# Shaping an Antibody Against a Brucella Dehydratase

Our target is the putative pterin-4-alpha-carbinolamine dehydratase of Brucella melitensis biotype 2.

Target sequence: MARNRLTESEMNEALRALDGWQKVDGREAITRSFKFKDFSTAFGFMAQAALYAEKLDHHPEWFNAYNRVDVTLATHSENGVTELDIKMARKMNAIAG

Starting binder, an antibody Fv: VH: QVQLVQSGAEVKKPGSSVKVSCKASGGTFSDYLIHWVRQAPGQGLEWMGIISVKYNFAYYNQRFKGRVTITADESTSTAYMELSSLRSEDTAVYYCARGEVDDDLALIVDVWGQGTLVTVSS VL: DIVMTQTPLSLSVTPGQPASISCRSSQSLQNSEAWLLYHWYLQKPGQSPQLLIYEVSNRFSGVPDRFSGSGSGTDFTLKISRVEAEDVGVYYCMQLPQAQLTFGQGTKLEIK

Co-folded model of the target and the binder:
Amino acid sequence: MARNRLTESEMNEALRALDGWQKVDGREAITRSFKFKDFSTAFGFMAQAALYAEKLDHHPEWFNAYNRVDVTLATHSENGVTELDIKMARKMNAIAG
Amino acid sequence: QVQLVQSGAEVKKPGSSVKVSCKASGGTFSDYLIHWVRQAPGQGLEWMGIISVKYNFAYYNQRFKGRVTITADESTSTAYMELSSLRSEDTAVYYCARGEVDDDLALIVDVWGQGTLVTVSS
Amino acid sequence: DIVMTQTPLSLSVTPGQPASISCRSSQSLQNSEAWLLYHWYLQKPGQSPQLLIYEVSNRFSGVPDRFSGSGSGTDFTLKISRVEAEDVGVYYCMQLPQAQLTFGQGTKLEIK
Repeated sequence: MARNRLTESEMNEALRALDGWQKVDGREAITRSFKFKDFSTAFGFMAQAALYAEKLDHHPEWFNAYNRVDVTLATHSENGVTELDIKMARKMNAIAG
Repeated sequence: QVQLVQSGAEVKKPGSSVKVSCKASGGTFSDYLIHWVRQAPGQGLEWMGIISVKYNFAYYNQRFKGRVTITADESTSTAYMELSSLRSEDTAVYYCARGEVDDDLALIVDVWGQGTLVTVSS
Repeated sequence: DIVMTQTPLSLSVTPGQPASISCRSSQSLQNSEAWLLYHWYLQKPGQSPQLLIYEVSNRFSGVPDRFSGSGSGTDFTLKISRVEAEDVGVYYCMQLPQAQLTFGQGTKLEIK
């Protein structure tokens, strides 16, 4: 797994392939808000994503209100975004459907 | 090696309930997602719902309109599916299946129980 | 809701000949990555379903290399390069977004 902080160019390239993810204003992180039909679907998404996050040993910062899940990804030890964040974002997009 | 072993066949009357068990051996049961899928005679596979054992959270296909309840007991490594208000069209083989993230970080549903025939007849 | 449409629904193949099964998802995907959760299963007569291909094109452990999968977006294909007698059964495509399993109707493969 790449653990080095992505350069600005590398992050921009990675984000072009990630639907709905964007840089966080004022922070070295990426974020996306997911919306589902109801709470059960939103929590089902979180449960699957959590299993993947545990296996990857890389966990999101996230918030859930009813059918919405707001996700922020960063690699705290690198004080920035790494390929682990990109990998997690891609899997979360796949799970969300 | 992970195995899922289901309870035996049942014959039920309309209006009653059935509870099918699915006992896991091998692996770490708390890490599993357990899906329930049924198959009416001569028909395809129909997803009924899922439980995350770790989070004790179950989520259902709304087609069943609250008739299905899925639970898990970590102390016995066993998941359960209860279907209530049975109708003749609920006659089917009921399968449990394990969802997991494999060593290649793929999200798969790979291990299936042997199936439990539930026959609903008057 | 997602509908998975398989074609053909039935297939009769001479041993040694190829077979091809198509699967189409009805849903316009919000996320281009969602197609990665496409799997194929074989249910042999009297048995539980078994995983053949996961995430579009990866053969599951123990699956012969005559099985291959491909596709993207909403259109996916399973191919068997040389059908053998043990390949009889019903083939299902499956997608699992949002922790749900959605199956195609199945394609019954028989030997002639």

The site is mostly helical. One stretch, Phe39 to Leu56, sets polar Gln48 and charged Lys55 among hydrophobic side chains. Another runs from the basic Lys87, Arg90 and Lys91 through Ala94 and Ile95 to the terminal Gly97.

Binder residues are always marked heavy or light, and unmarked residues are the target's. Numbering is sequential along each chain. Every structure here is predicted, and every binding verdict is computed from those structures rather than measured. Each design is built on, and compared with, the best so far: the baseline.

## 1. Light P97R

Problem: Is binding lost with light P97R?

Solution: No, predicted binding is preserved. In CDR-L3, proline only grazes Ile95 and Gly97, while arginine rests against Gly97. The new charge finds no salt bridge, and we keep the baseline.

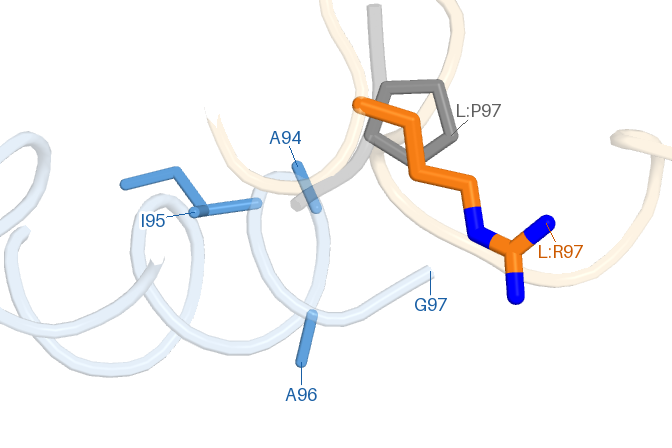
Light P97R beside target Ala94 to Gly97, with the old side chain gray, the new one orange and target residues blue. Here and below, any dashes link polar atoms that lie close in one sampled model; the discussion ignores those that don't recur across predictions.

## 2. Heavy G99N

Problem: What's the verdict on heavy G99N?

Solution: Favourable: predicted binding improves. This CDR-H3 glycine has no stable contact, whereas asparagine hydrogen-bonds to Gln48 and touches Leu51. Giving the target's amide a polar partner probably explains the gain. The mutation joins the baseline.

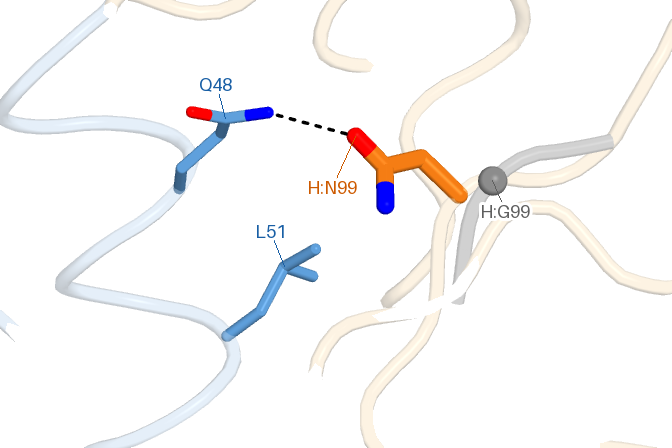
Heavy G99N with target Gln48 and Leu51.

## 3. Light Q100R

Problem: Does light Q100R hurt binding?

Solution: No, it is predicted to help. The CDR-L3 glutamine brushes Thr41 and arginine holds no lasting contact, so direct interactions don't explain this. Elsewhere, light Gln30 and light Asn31 gain hydrogen bonds to the target's backbone. We carry the arginine forward.

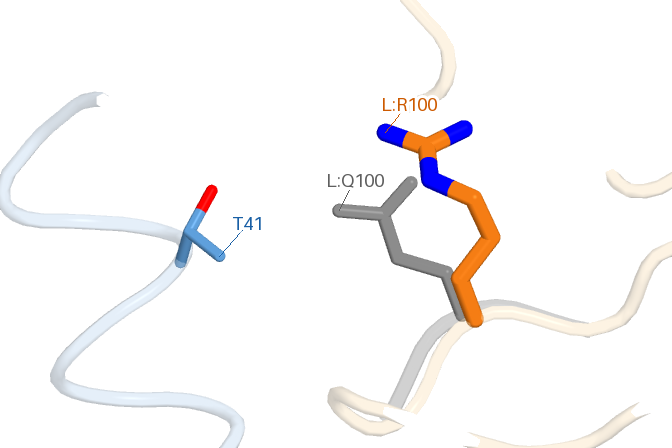
Light Q100R with target Thr41.

## 4. Light A34I

Problem: Should we consider light A34I a downgrade from the baseline?

Solution: No, a predicted upgrade. Isoleucine in CDR-L1 actually makes less contact with Ala94 and Gly97 than alanine does. However, light Glu33 gains a salt bridge to Arg90 and light Leu36 meets Ala94, suggesting that the benefit comes through its neighbours. This becomes the baseline.

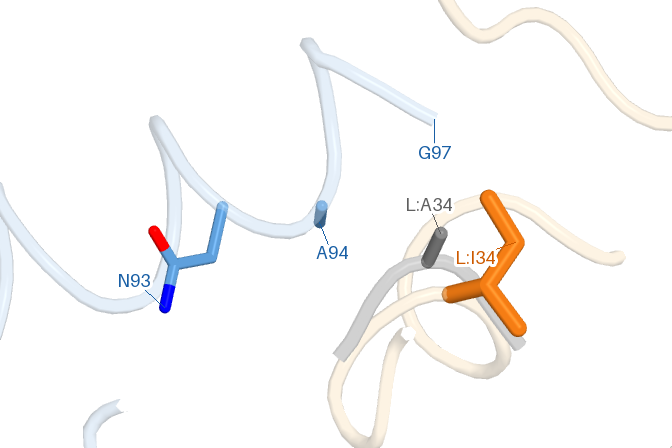
Light A34I with target Asn93, Ala94 and Gly97.

## 5. Light N31S

Problem: Is binding lost with light N31S?

Solution: No, it holds in the prediction. The CDR-L1 asparagine hydrogen-bonds to the backbone of Asn93 and Gly97, which the shorter serine hardly reaches. A new salt bridge from heavy Lys54 to target Glu54 may compensate. The baseline stands.

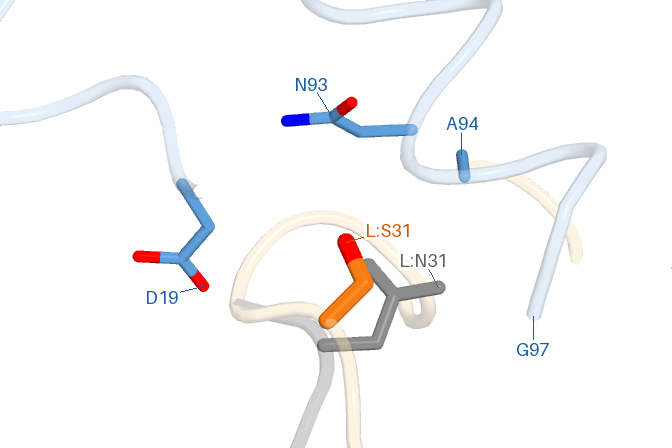
Light N31S with target Asp19, Asn93, Ala94 and Gly97.

## 6. Light A99G

Problem: What's the verdict on light A99G?

Solution: Unfavourable, with weaker predicted binding. Glycine keeps this CDR-L3 position's backbone hydrogen bond to Gln48 but loses alanine's packing against Gly44 and Gln48. The methyl group probably fills useful space and may also steady the loop. Alanine stays.

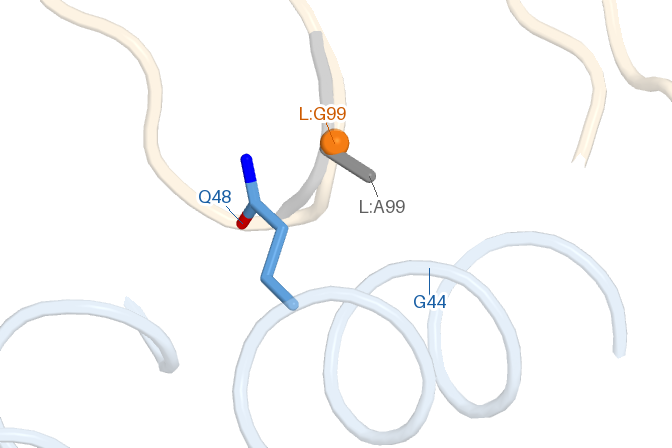
Light A99G with target Gly44 and Gln48.

## 7. Heavy S52D and D102N, light L36M

Problem: Do heavy S52D, heavy D102N and light L36M together hurt binding?

Solution: No, they help in the prediction. In CDR-H2, serine skims Ala47, while aspartate lies against Phe43. Heavy position 102, in CDR-H3, remains at the fringe of Lys55. The framework methionine keeps leucine's contact with Ala94 and adds Arg90 and Lys91. This design cannot apportion credit, and all three enter the baseline.

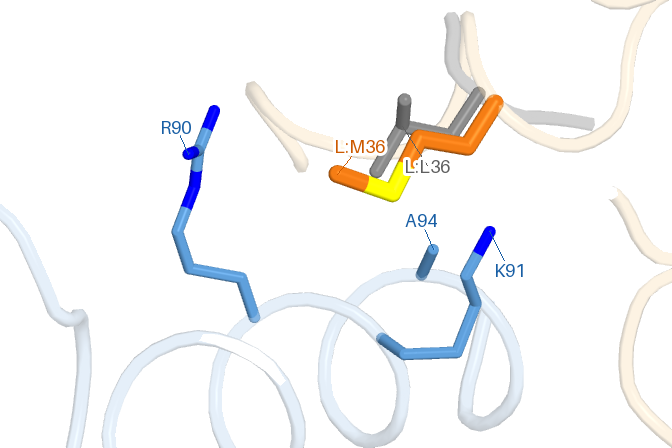
Light L36M with target Arg90, Lys91 and Ala94.

## 8. Heavy N99L, light I34A and A99G

Problem: Is combining heavy N99L, light I34A and light A99G a downgrade?

Solution: Yes, a predicted downgrade. Heavy Leu99 trades the hydrogen bond to Gln48 for packing against Gln48 and Leu51. Light Ala34 regains Gly97, but light Gly99 loses its hold on Gly44 and Gln48. Poorer hydrogen bonding around Gln48 may contribute, and we keep none of them.

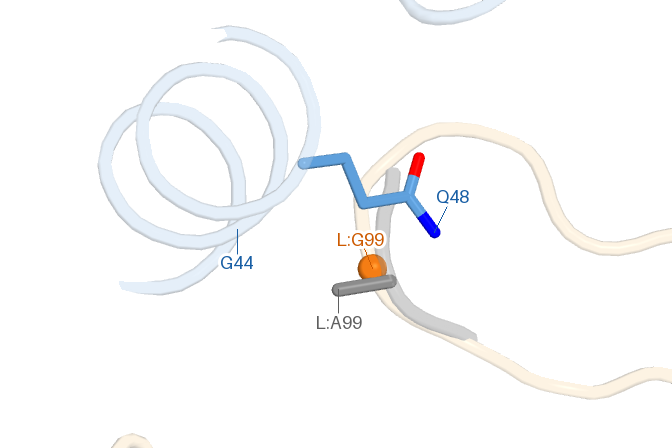
Light A99G with target Gly44 and Gln48.

## 9. Light E55Q

Problem: Is binding lost with light E55Q?

Solution: Yes, predicted binding declines sharply. The CDR-L2 glutamate forms a salt bridge with Lys91, where glutamine offers only a neutral hydrogen bond. Since the side chains are nearly the same shape, the charge is probably what matters. Glutamate stays.

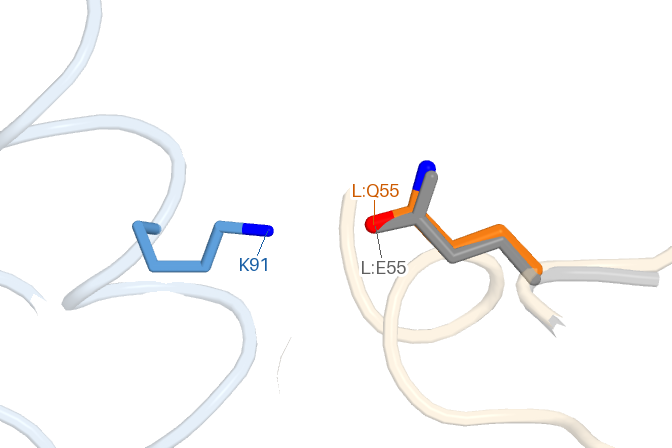
Light E55Q with target Lys91.

## 10. Light A99Q

Problem: What's the verdict on light A99Q?

Solution: Unfavourable, with far weaker predicted binding. Glutamine adds a side-chain hydrogen bond to Gln48 but gives up alanine's contact with Gly44. Meanwhile, heavy Asn99 and heavy Leu33 both lose Gln48. The longer side chain seems to displace existing partners, so we retain alanine.

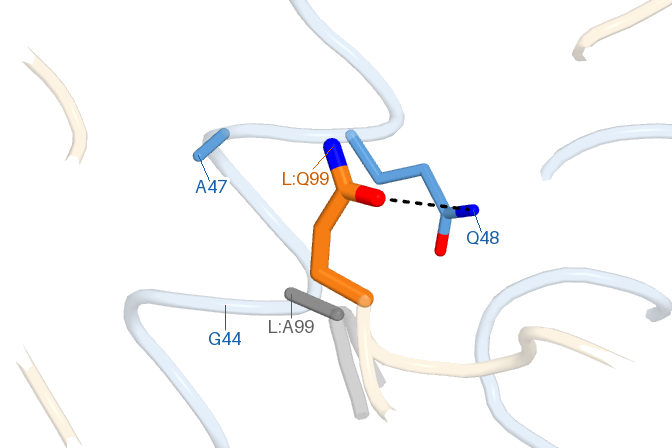
Light A99Q with target Gly44, Ala47 and Gln48.

## 11. Light M36L

Problem: Does light M36L hurt binding?

Solution: No, modelled binding is essentially unchanged. Leucine loses methionine's contact with Lys91 but keeps Arg90 and Ala94. This reversal suggests that design 7 owes its gain mainly to one or both heavy mutations. The baseline keeps methionine.

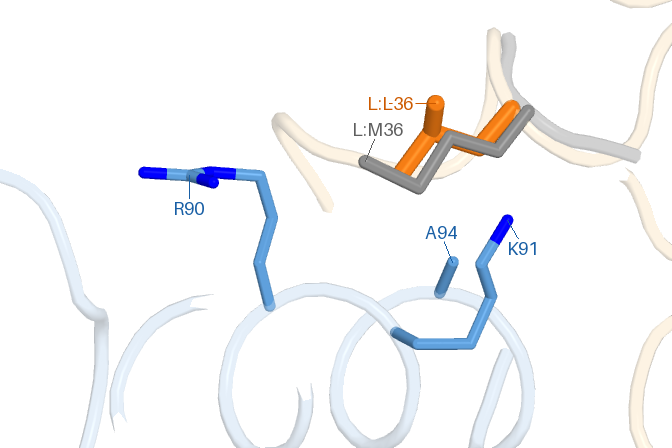
Light M36L with target Arg90, Lys91 and Ala94.

## 12. Heavy F57L and N99L, light M36L

Problem: Should heavy F57L, heavy N99L and light M36L together count as a downgrade?

Solution: Yes, a large predicted downgrade. In CDR-H2, phenylalanine spans Phe39, Ser40 and Phe43, while leucine reaches only Phe43. Heavy Leu99 again forfeits the Gln48 hydrogen bond, and light Leu36 lets go of Lys91. Because light M36L is neutral alone, suspicion falls on the heavy pair. The baseline stands.

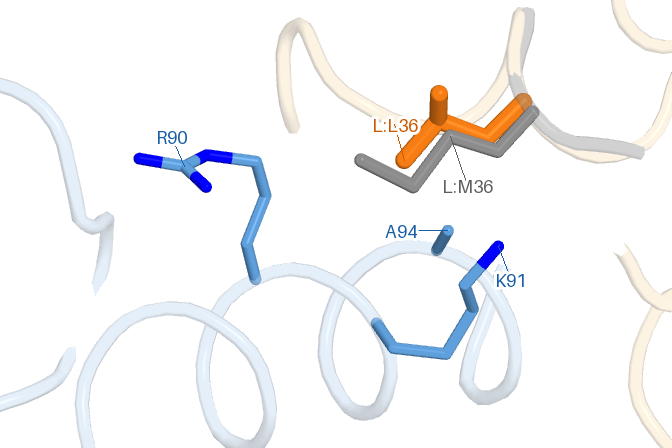
Light M36L with target Arg90, Lys91 and Ala94.

## 13. Heavy E100V

Problem: Is binding lost with heavy E100V?

Solution: Yes, predicted binding declines slightly. Either residue at this CDR-H3 position only grazes Leu51, so local contacts explain little. The cost may be indirect, as heavy Tyr55 loses Phe43 and heavy Leu105 loses Leu56. We keep glutamate.

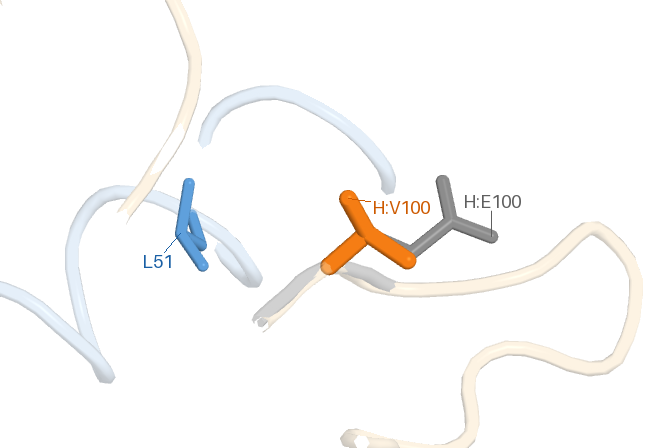
Heavy E100V with target Leu51.

## 14. Heavy L105D

Problem: What's the verdict on heavy L105D?

Solution: Unfavourable: computed binding weakens. The CDR-H3 leucine nestles against Lys55 and Leu56. Aspartate leaves them for a salt bridge with Lys87, retaining the backbone hydrogen bond to Lys91. The new ion pair apparently cannot repay the lost hydrophobic packing, and leucine stays.

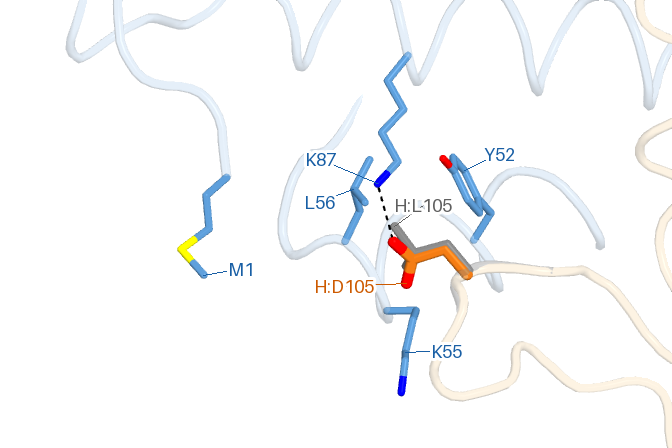
Heavy L105D with target Tyr52, Lys55, Leu56 and Lys87.

## 15. Heavy D103E, light E33W and I34M

Problem: Do heavy D103E, light E33W and light I34M hurt binding?

Solution: Yes, they hurt predicted binding. Heavy Glu103 preserves the CDR-H3 salt bridge to Lys55, and light Met34 settles against Gly97. Light Trp33 reaches Ala17 and Leu18, hydrogen-bonding to the Ala17 backbone, but surrenders the Arg90 salt bridge. That loss is a plausible cause, though no mutation is isolated. We drop all three.

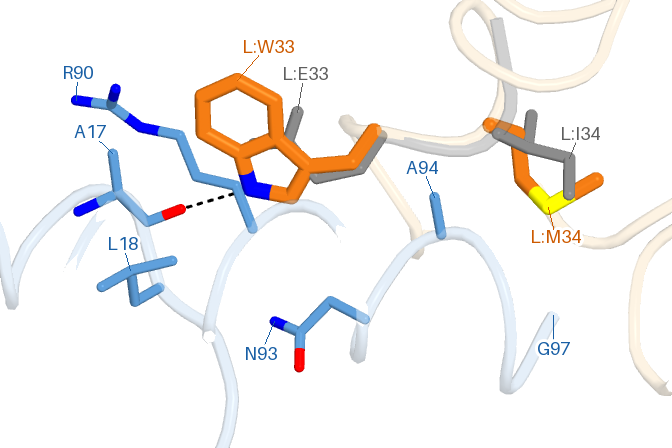
Light E33W and I34M with target Ala17, Leu18, Arg90, Ala94 and Gly97.

## 16. Light L96G

Problem: Should we consider light L96G a downgrade?

Solution: Yes, a large predicted downgrade, though the modelled complex is unreliable. In the baseline, this CDR-L3 leucine hydrogen-bonds to Gln48 through its backbone. Glycine might loosen the loop, but we have no trustworthy contacts with which to check. Leucine stays.

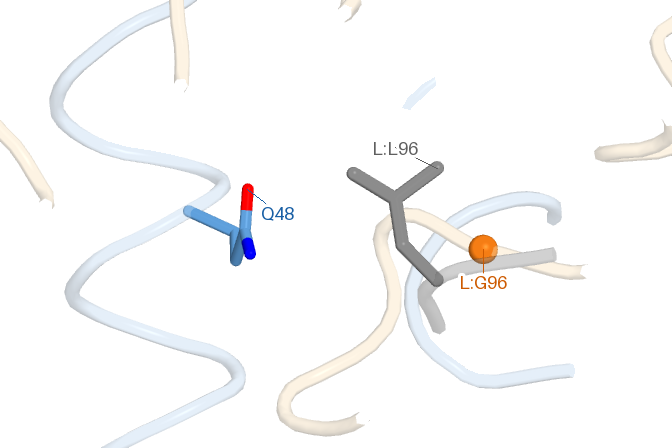
Light L96G with target Gln48.

## 17. Heavy L107Q, light L37I and A99S

Problem: Is binding lost with heavy L107Q, light L37I and light A99S?

Solution: Yes, predicted binding falls steeply. In CDR-H3, heavy Gln107 gains a hydrogen bond to the Gln48 backbone but loses leucine's contact with Ile95. In the framework, light Ile37 still meets Ala94 and Ile95. Light Ser99 bonds to the Gly44 backbone but no longer packs against Gln48. Polar groups may suit these snug positions poorly, although we cannot separate the mutations. None is kept.

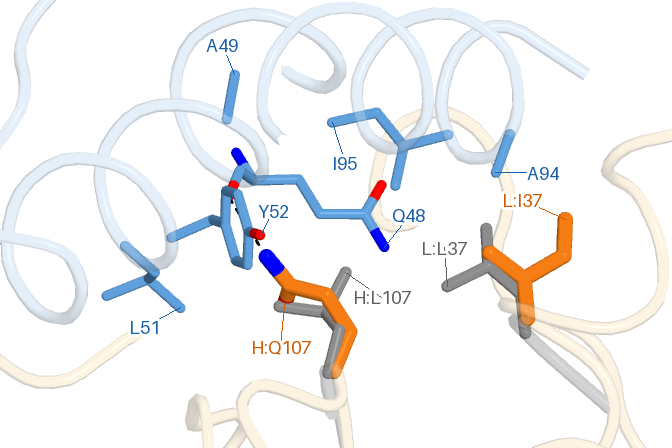
Heavy L107Q and light L37I with target Gln48, Leu51, Tyr52, Ala94 and Ile95.

## What the target wants

Design 7 is the best overall, with far better predicted binding than the start. It carries heavy S52D, G99N and D102N, and light A34I, L36M and Q100R, and its interface is modelled with confidence.

Final sequence: VH: QVQLVQSGAEVKKPGSSVKVSCKASGGTFSDYLIHWVRQAPGQGLEWMGIIDVKYNFAYYNQRFKGRVTITADESTSTAYMELSSLRSEDTAVYYCARNEVNDDLALIVDVWGQGTLVTVSS VL: DIVMTQTPLSLSVTPGQPASISCRSSQSLQNSEIWMLYHWYLQKPGQSPQLLIYEVSNRFSGVPDRFSGSGSGTDFTLKISRVEAEDVGVYYCMQLPQARLTFGQGTKLEIK

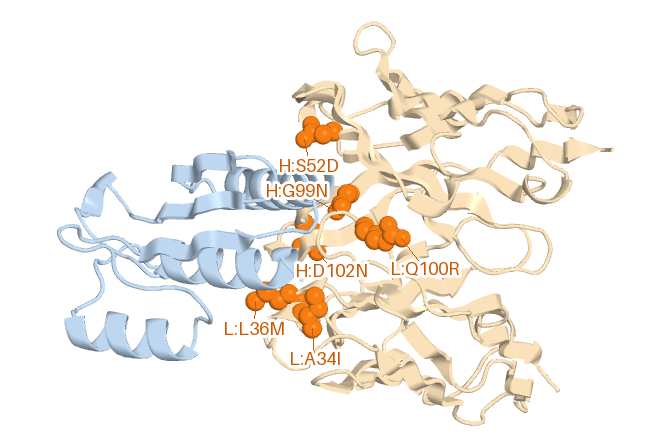
The final complex, with the target pale blue, the binder pale orange and side chains that differ from the start as orange spheres.

The predictions favour a close-fitting ring of partners around Gln48: an amide at heavy 99, backbone hydrogen bonds from light Leu96, light Gln98 and light Ala99, and nonpolar contact from heavy Leu33 and heavy Leu107. At light 99, alanine does better than either smaller glycine or larger glutamine.

They also favour acidic residues opposite Lys91, Arg90 and Lys55, supplied by light Glu55, light Glu33 and heavy Asp103 respectively, with the clearest evidence for light Glu55. Hydrophobic side chains complete the interface: leucine at heavy 105 and, judging from combined mutations, phenylalanine at heavy 57 and leucine at heavy 107. Light Ile34 and light Arg100 appear to help indirectly, while light positions 31, 36 and 97 tolerate the alternatives tried.

The predictions argue against neutralising light Glu55, placing glycine at light 96 or 99, and buying a new hydrogen bond or salt bridge at the cost of established packing.